The target is an ATP-binding protein from an Armatimonadota bacterium.

Target sequence: MFTLHMRQTPWRTPRIRVPEFNPYRPVRISIPSREQYLGEVRGLIERISIPTCLTGEDVAELKLAATEACLNAIRHGSPQGNSNLVDVQVKPELDRVVIEVRDEGRGFDVRKARQSPLPLGESGRGLKLIESLVDRAEYCNSRRGHLVRLTKRSRPATKVH

Starting binder sequence: MRKLKVLKAKNLPSADQSPEYDEETKEAIVTIGEIKIYFPAEKPKNGPYYFDEDTGKLYEVEE

Here is the predicted structure of the unmutated complex.
Amino acid sequence: MFTLHMRQTPWRTPRIRVPEFNPYRPVRISIPSREQYLGEVRGLIERISIPTCLTGEDVAELKLAATEACLNAIRHGSPQGNSNLVDVQVKPELDRVVIEVRDEGRGFDVRKARQSPLPLGESGRGLKLIESLVDRAEYCNSRRGHLVRLTKRSRPATKVH
Amino acid sequence: MRKLKVLKAKNLPSADQSPEYDEETKEAIVTIGEIKIYFPAEKPKNGPYYFDEDTGKLYEVEE
Repeated sequence: MFTLHMRQTPWRTPRIRVPEFNPYRPVRISIPSREQYLGEVRGLIERISIPTCLTGEDVAELKLAATEACLNAIRHGSPQGNSNLVDVQVKPELDRVVIEVRDEGRGFDVRKARQSPLPLGESGRGLKLIESLVDRAEYCNSRRGHLVRLTKRSRPATKVH
Repeated sequence: MRKLKVLKAKNLPSADQSPEYDEETKEAIVTIGEIKIYFPAEKPKNGPYYFDEDTGKLYEVEE
């Protein structure tokens, strides 16, 4: 709860120089590579999307896509298991939100990832599900890990993207 | 392990621990259990610094 807020008294004058507020501030969250922390990622996405034009449905679809991207990072991009981290950067703009999910693996073979079944009881569609929920999904392998970039735009219609 | 500067905080009722600042990455760092949240922030030239959780920015504290 990093946004629980202080009460202010209106007659006190703060002696802090406060620059112009910008609600479209990128924020990065680093979690241990464990599914129990995905709620925090979803909560951050929800909060960061508030000043944007994304609808509740847009945000829900983005959260689901980001959850799938993080699950891929946990399952396939964490060679040291619990010692690995998943980094999620949330970049709000007026009419879109961009999410970048980076793991610490050596990347993955997109062909193999599309063929691999997910663990028991979970959706098996992986990359296709992500691509159905966002307007753009981009994948980059590097020595520093695999990066997935997801872009959700504010749209009134929910047709195929 | 990188050197981190502990920030002074003012009017942060949720601050169970002081935020830190990484001068190499220019980020304010809020730690909650095993989670770290990183806010890009330019550090003012003179301290002490106030960290604002809502904007993720650092400000000079004037007397």

All structures and binding effects described here are computational predictions, and none was measured experimentally.

The first variant changes the starting binder by F39->K + Y50->R. Binder F39 rests against target V27, while Y50 has no stable contact. Predicted affinity falls sharply, and the starting sequence remains the working design. No reliable binding mode emerges. A lysine probably makes a poor partner for the nonpolar valine, although the arginine may share the blame.

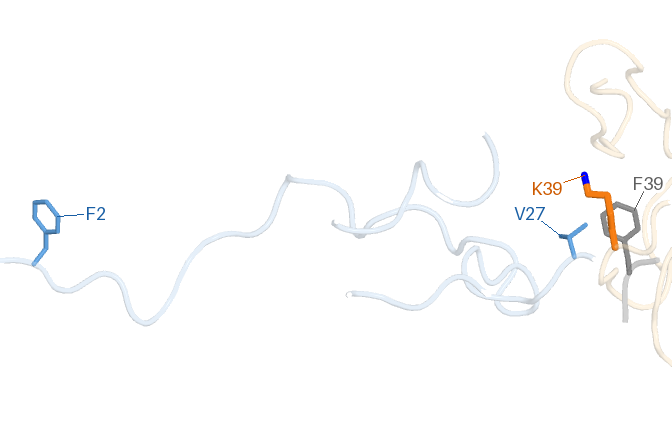
F39->K near target F2 and V27, with the old side chain in gray, the new one in orange and target residues in blue. Throughout, dashed lines are the polar contacts of just the one model drawn; the discussion ignores those that don't recur across predictions.

Y38->Q + T55->D alters a binder strand residue that pairs its backbone with target R28 and lies against that arginine, plus a loop residue with no lasting contact. Computed binding goes down. In a shifted complex, Q38 keeps the backbone pairing but trades the packing for a hydrogen bond to R28. An aromatic face may suit the flat, charged end of arginine better than an amide does.

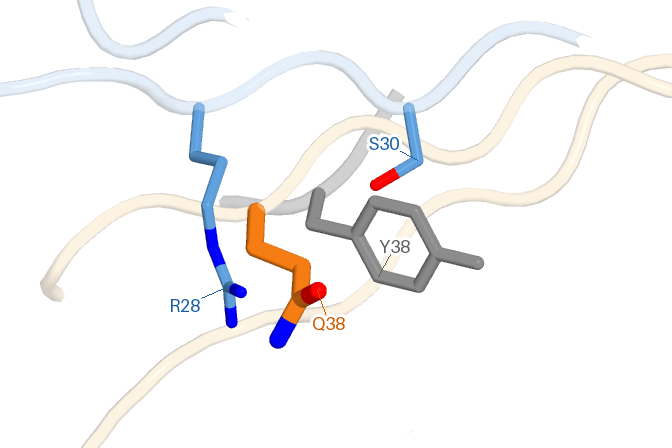
Y38->Q with target R28 and S30.

In K36->Y + K57->I, binder K36 starts with a backbone hydrogen bond to target S30, and K57 with no persistent partner. The pair is expected to reduce affinity. Y36 preserves the backbone bond and I57 meets target V18 as the binder moves slightly, so the contacts offer no clear explanation.

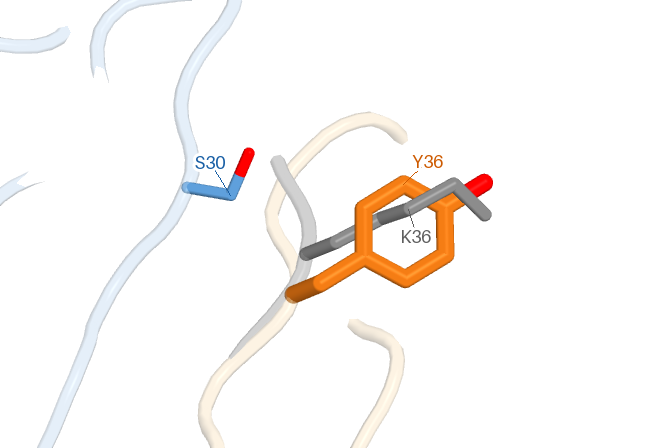
K36->Y beside target S30.

L12->A + F39->Y + E63->D revisits the binder's contact with target V27, along with two loop residues that have no regular partner. Predicted binding is essentially unchanged, and the variant is not kept. Despite some repositioning, Y39 still leans on V27. Retaining the ring probably explains why tyrosine is tolerated where the lysine variant was not.

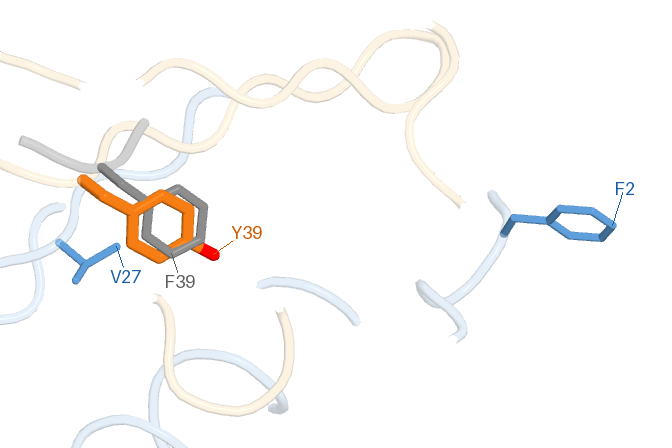
F39->Y near target F2 and V27.

D54->Y + E60->V removes two binder acids: D54 grazes target R47, and E60 brushes target R15, I16 and R17. Predicted affinity falls. The binder shifts, with Y54 forming a backbone hydrogen bond to R47 and V60 contacting target P19. These gains may not compensate for the loss of negative charge near the arginines.

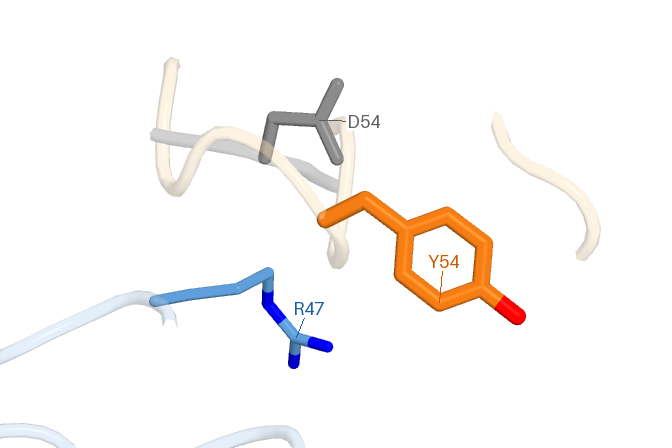
D54->Y near target R47, with the old binder superimposed on the new pose.

I37->Y + K57->L replaces the binder isoleucine that sits against target I29 and, again, the unengaged K57. Predicted binding is reduced. Y37 still meets I29 in an adjusted position, while L57 only skims target V18. The larger ring may fit less well than isoleucine, though both variants with a nonpolar residue at 57 also lose ground.

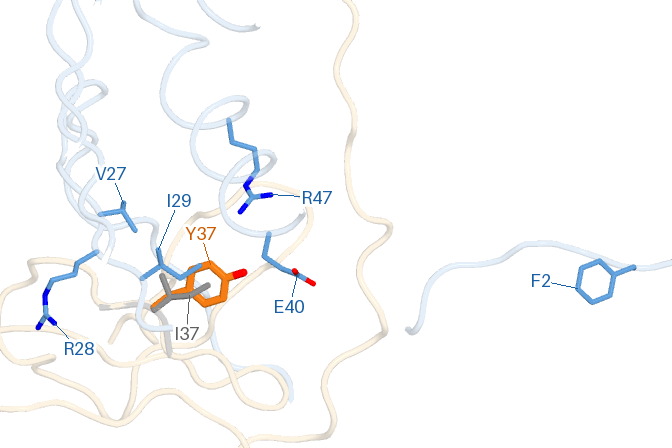
I37->Y among target F2, V27, R28, I29, E40 and R47.

I35->R + E62->M involves two well-connected binder residues. I35 nestles among target I29, I31, Y37 and E40, while E62 pairs its backbone with target R15 and contacts R15 and R17. Computed binding goes down steeply. The complex has no dependable arrangement, plausibly because a charge is forced into a largely hydrophobic patch while an acid is removed from a basic one.

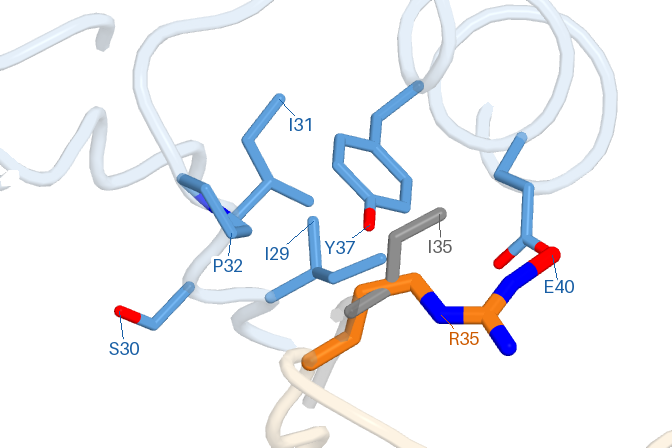
I35->R with target I29, S30, I31, P32, Y37 and E40.

K36->I + Y59->L + E63->S changes the binder's backbone partner for target S30, the tyrosine covering target I16 and V18, and the unengaged final residue. This combination is expected to reduce affinity. Its placement on the target is uncertain, so no new contacts can be assigned. Loss of the broad ring at 59 is one possible cause.

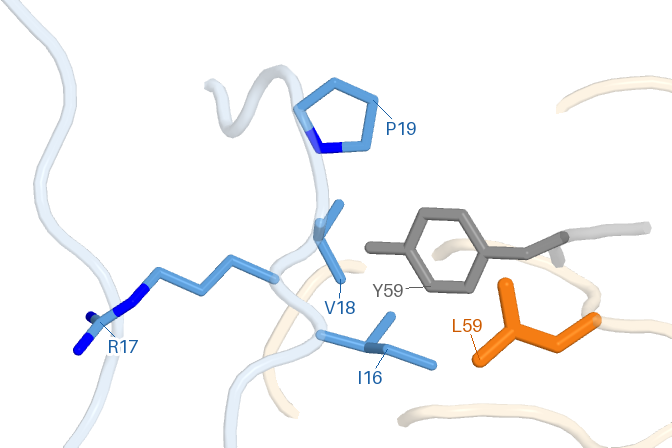
Y59->L alongside target I16, R17, V18 and P19.

S14->R + G56->A alters two binder positions that have no consistent contact with the target. Predicted affinity rises, and this variant becomes the working design. The binder resettles with A56 against target R47, while R14 finds no stable partner. The added methyl group probably provides a little packing and may stiffen the strand, but its effect cannot be separated from that of the arginine.

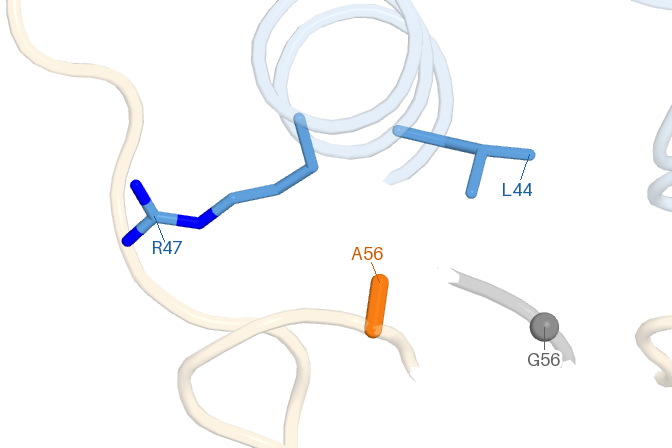
G56->A near target L44 and R47, with the old binder superimposed on the new pose.

On this new background, A41->I + E63->Q changes two binder loop residues, neither in regular contact with the target. Predicted binding is greatly reduced. The binder is displaced, I41 only brushes target R25, and Q63 stays unengaged. The contacts do not account for so large a loss, but a branched side chain could strain the loop just after P40.

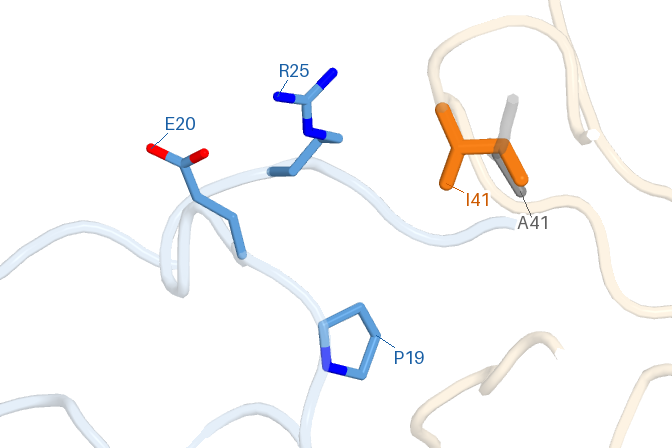
A41->I near target P19, E20 and R25.

E42->V + Y49->G replaces a binder glutamate that grazes target E20 and a tyrosine without a steady partner. Computed binding goes down. The binder adopts a different orientation, in which neither new residue holds a contact. Exchanging a ring for flexible glycine may loosen the binder's own structure.

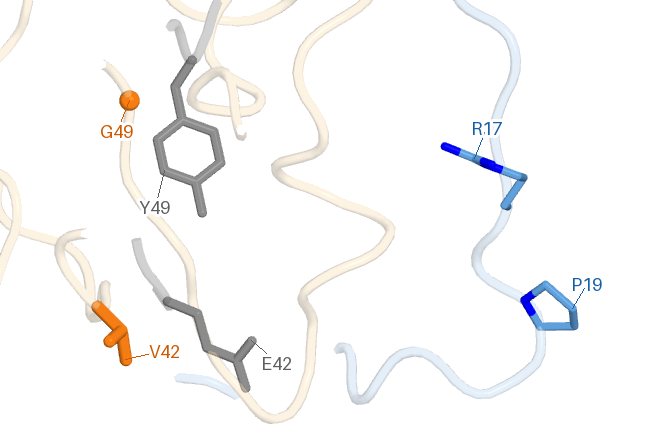
E42->V + Y49->G near target R17 and P19.

A41->G + E62->D shortens the unengaged binder A41 and also E62, which now makes a backbone hydrogen bond and a salt bridge with target R15. Predicted affinity falls. In a shifted complex, D62 touches target R15 and R17 but forms neither bond. Aspartate may be too short here, and glycine may add unhelpful flexibility.

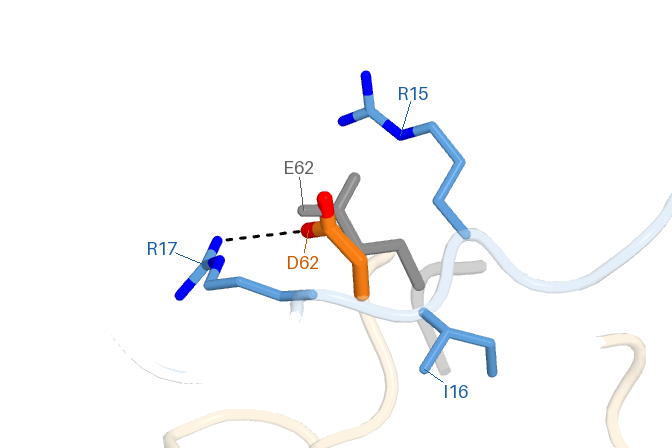
E62->D with target R15, I16 and R17.

L58->D + E60->R acts on the binder's last strand, where L58 lightly touches target V18 and E60 pairs its backbone with target R17. The variant is expected to reduce affinity. The binder docks differently, with D58 forming a salt bridge to target R47 and R60 making no lasting contact. A positive charge near target R15 and R17 may disfavor the earlier strand pairing.

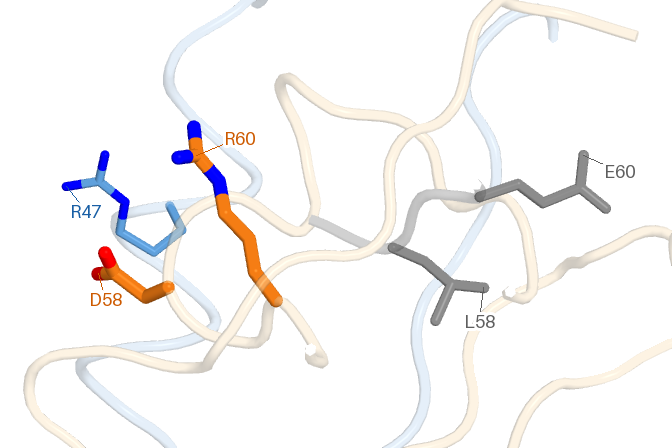
L58->D + E60->R with target R47, the old binder superimposed on the new pose.

E42->K + E53->P + V61->D changes three peripheral binder residues. E42 skims target E20, E53 has no stable partner, and V61 grazes target P14 and R15. Predicted affinity rises markedly, and all three changes enter the working design. D61 forms salt bridges with target R15 and R17, the P53 backbone hydrogen-bonds to target R47, and K42 still only skims E20. Binder K10, Y50 and Y59 gain contacts with target E40, R17 and P19, respectively, while binder E34 loses a hydrogen bond to target Y37. Charge pairing at 61 is a likely contributor, though no change is tested alone.

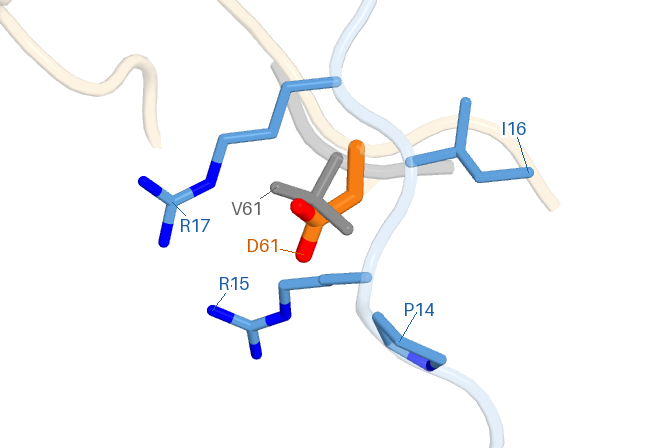
V61->D with target P14, R15, I16 and R17.

Next comes P40->E + A41->I. Binder P40 lies against target R25 and P26 and hydrogen-bonds to R25 through its backbone, while A41 remains unengaged. Computed binding goes down sharply. E40 only brushes R25, I41 finds no partner, and the binder moves so that its L7 leaves target R42, L64 and T67. A disturbance in this loop may therefore reach distant parts of the interface.

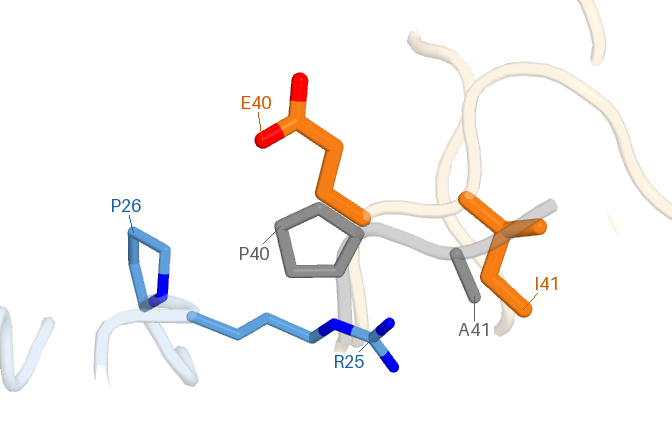
P40->E + A41->I beside target R25 and P26.

P19->I + A41->I leaves binder P40 intact and changes two loop residues with no persistent contacts. Predicted binding is again much reduced. Neither isoleucine engages the target, and binder L7 loses the same contacts, although E34 regains its bond to target Y37. A41->I now appears in three large losses with different partners, which suggests, without isolating it, that isoleucine distorts this loop.

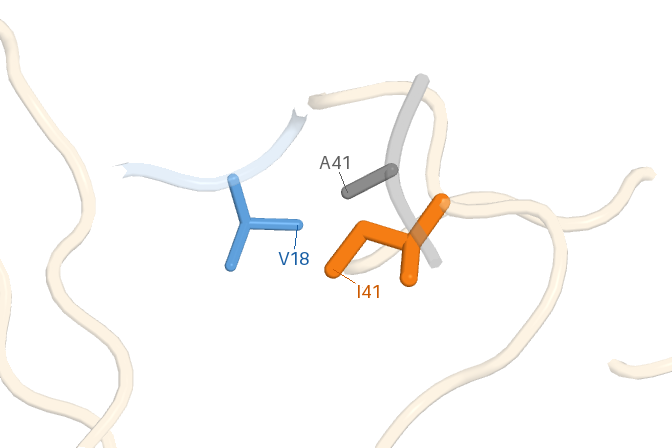
A41->I with target V18.

K10->Y + P40->E repeats the proline change and replaces binder K10, which hydrogen-bonds to the backbones of target Q36 and G39 and forms a salt bridge with target E40. Predicted affinity stays about level, and the working design is retained. Y10 keeps only the packing and backbone bond at G39, while binder E40 keeps the backbone bond to target R25. Unless the changes offset each other, these backbone bonds seem to matter more than the side chains, further implicating A41->I in the earlier loss.

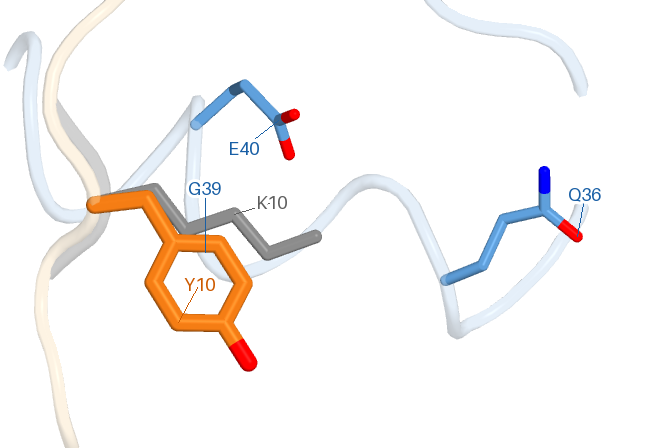
K10->Y near target Q36, G39 and E40.

E27->K + P40->N + Y59->R changes binder P40 again, along with E27, which forms a salt bridge with target R28, and Y59, which now covers target R17 and P19. Predicted binding is reduced. N40 holds the backbone bond to R25, but K27 only grazes R28 and R59 has no steady partner. Binder L12 and K57 gain contacts, while Y50 loses target R17, F39 loses target R25, and E60 loses its backbone pairing with target V18. Placing positive charges beside target arginines is the likely cost.

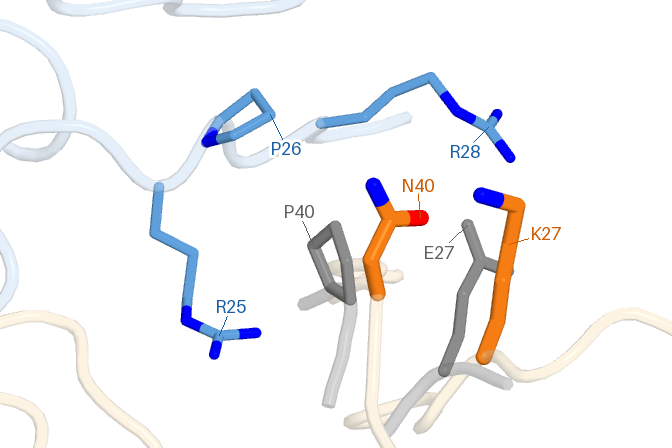
P40->N + E27->K with target R25, P26 and R28.

The best design overall carries S14->R + E42->K + E53->P + G56->A + V61->D. Its predicted binding is greatly improved over the start, and its interface is modelled with confidence.

Final binder sequence: MRKLKVLKAKNLPRADQSPEYDEETKEAIVTIGEIKIYFPAKKPKNGPYYFDPDTAKLYEDEE

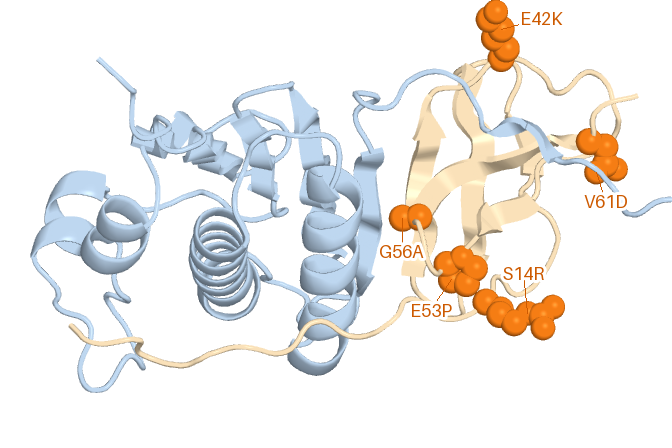
The final complex, with the target in pale blue, the binder in pale orange and side chains that differ from the start as orange spheres.

The predictions favor a binder that pairs backbones with two target strands: binder K36 and Y38 with target S30 and R28, and binder L58 and E60 around target V18 to E20. Along the first, they favor hydrophobic side chains at binder 35 and 37 against target I29 and I31, an aromatic ring at 38 against R28, and phenylalanine or tyrosine at 39 against V27. Along the second, they favor tyrosine at 59 over target R17 and P19 and an acid at 61 between R15 and R17. Glutamates at binder 27, 60 and 62 also suit this arginine-rich surface. On the target's helices, the preferred arrangement has binder P53 and A56 at R47, and L7 against R42, L64 and T67.

Binder positions 10 and 40 appear more tolerant while their backbone bonds survive. The predictions disfavor charge at the hydrophobic positions 35 and 39, basic residues at 27, 59 and 60, and departures from alanine at 41, especially isoleucine. Because every variant combines changes, these preferences for individual positions remain inferences.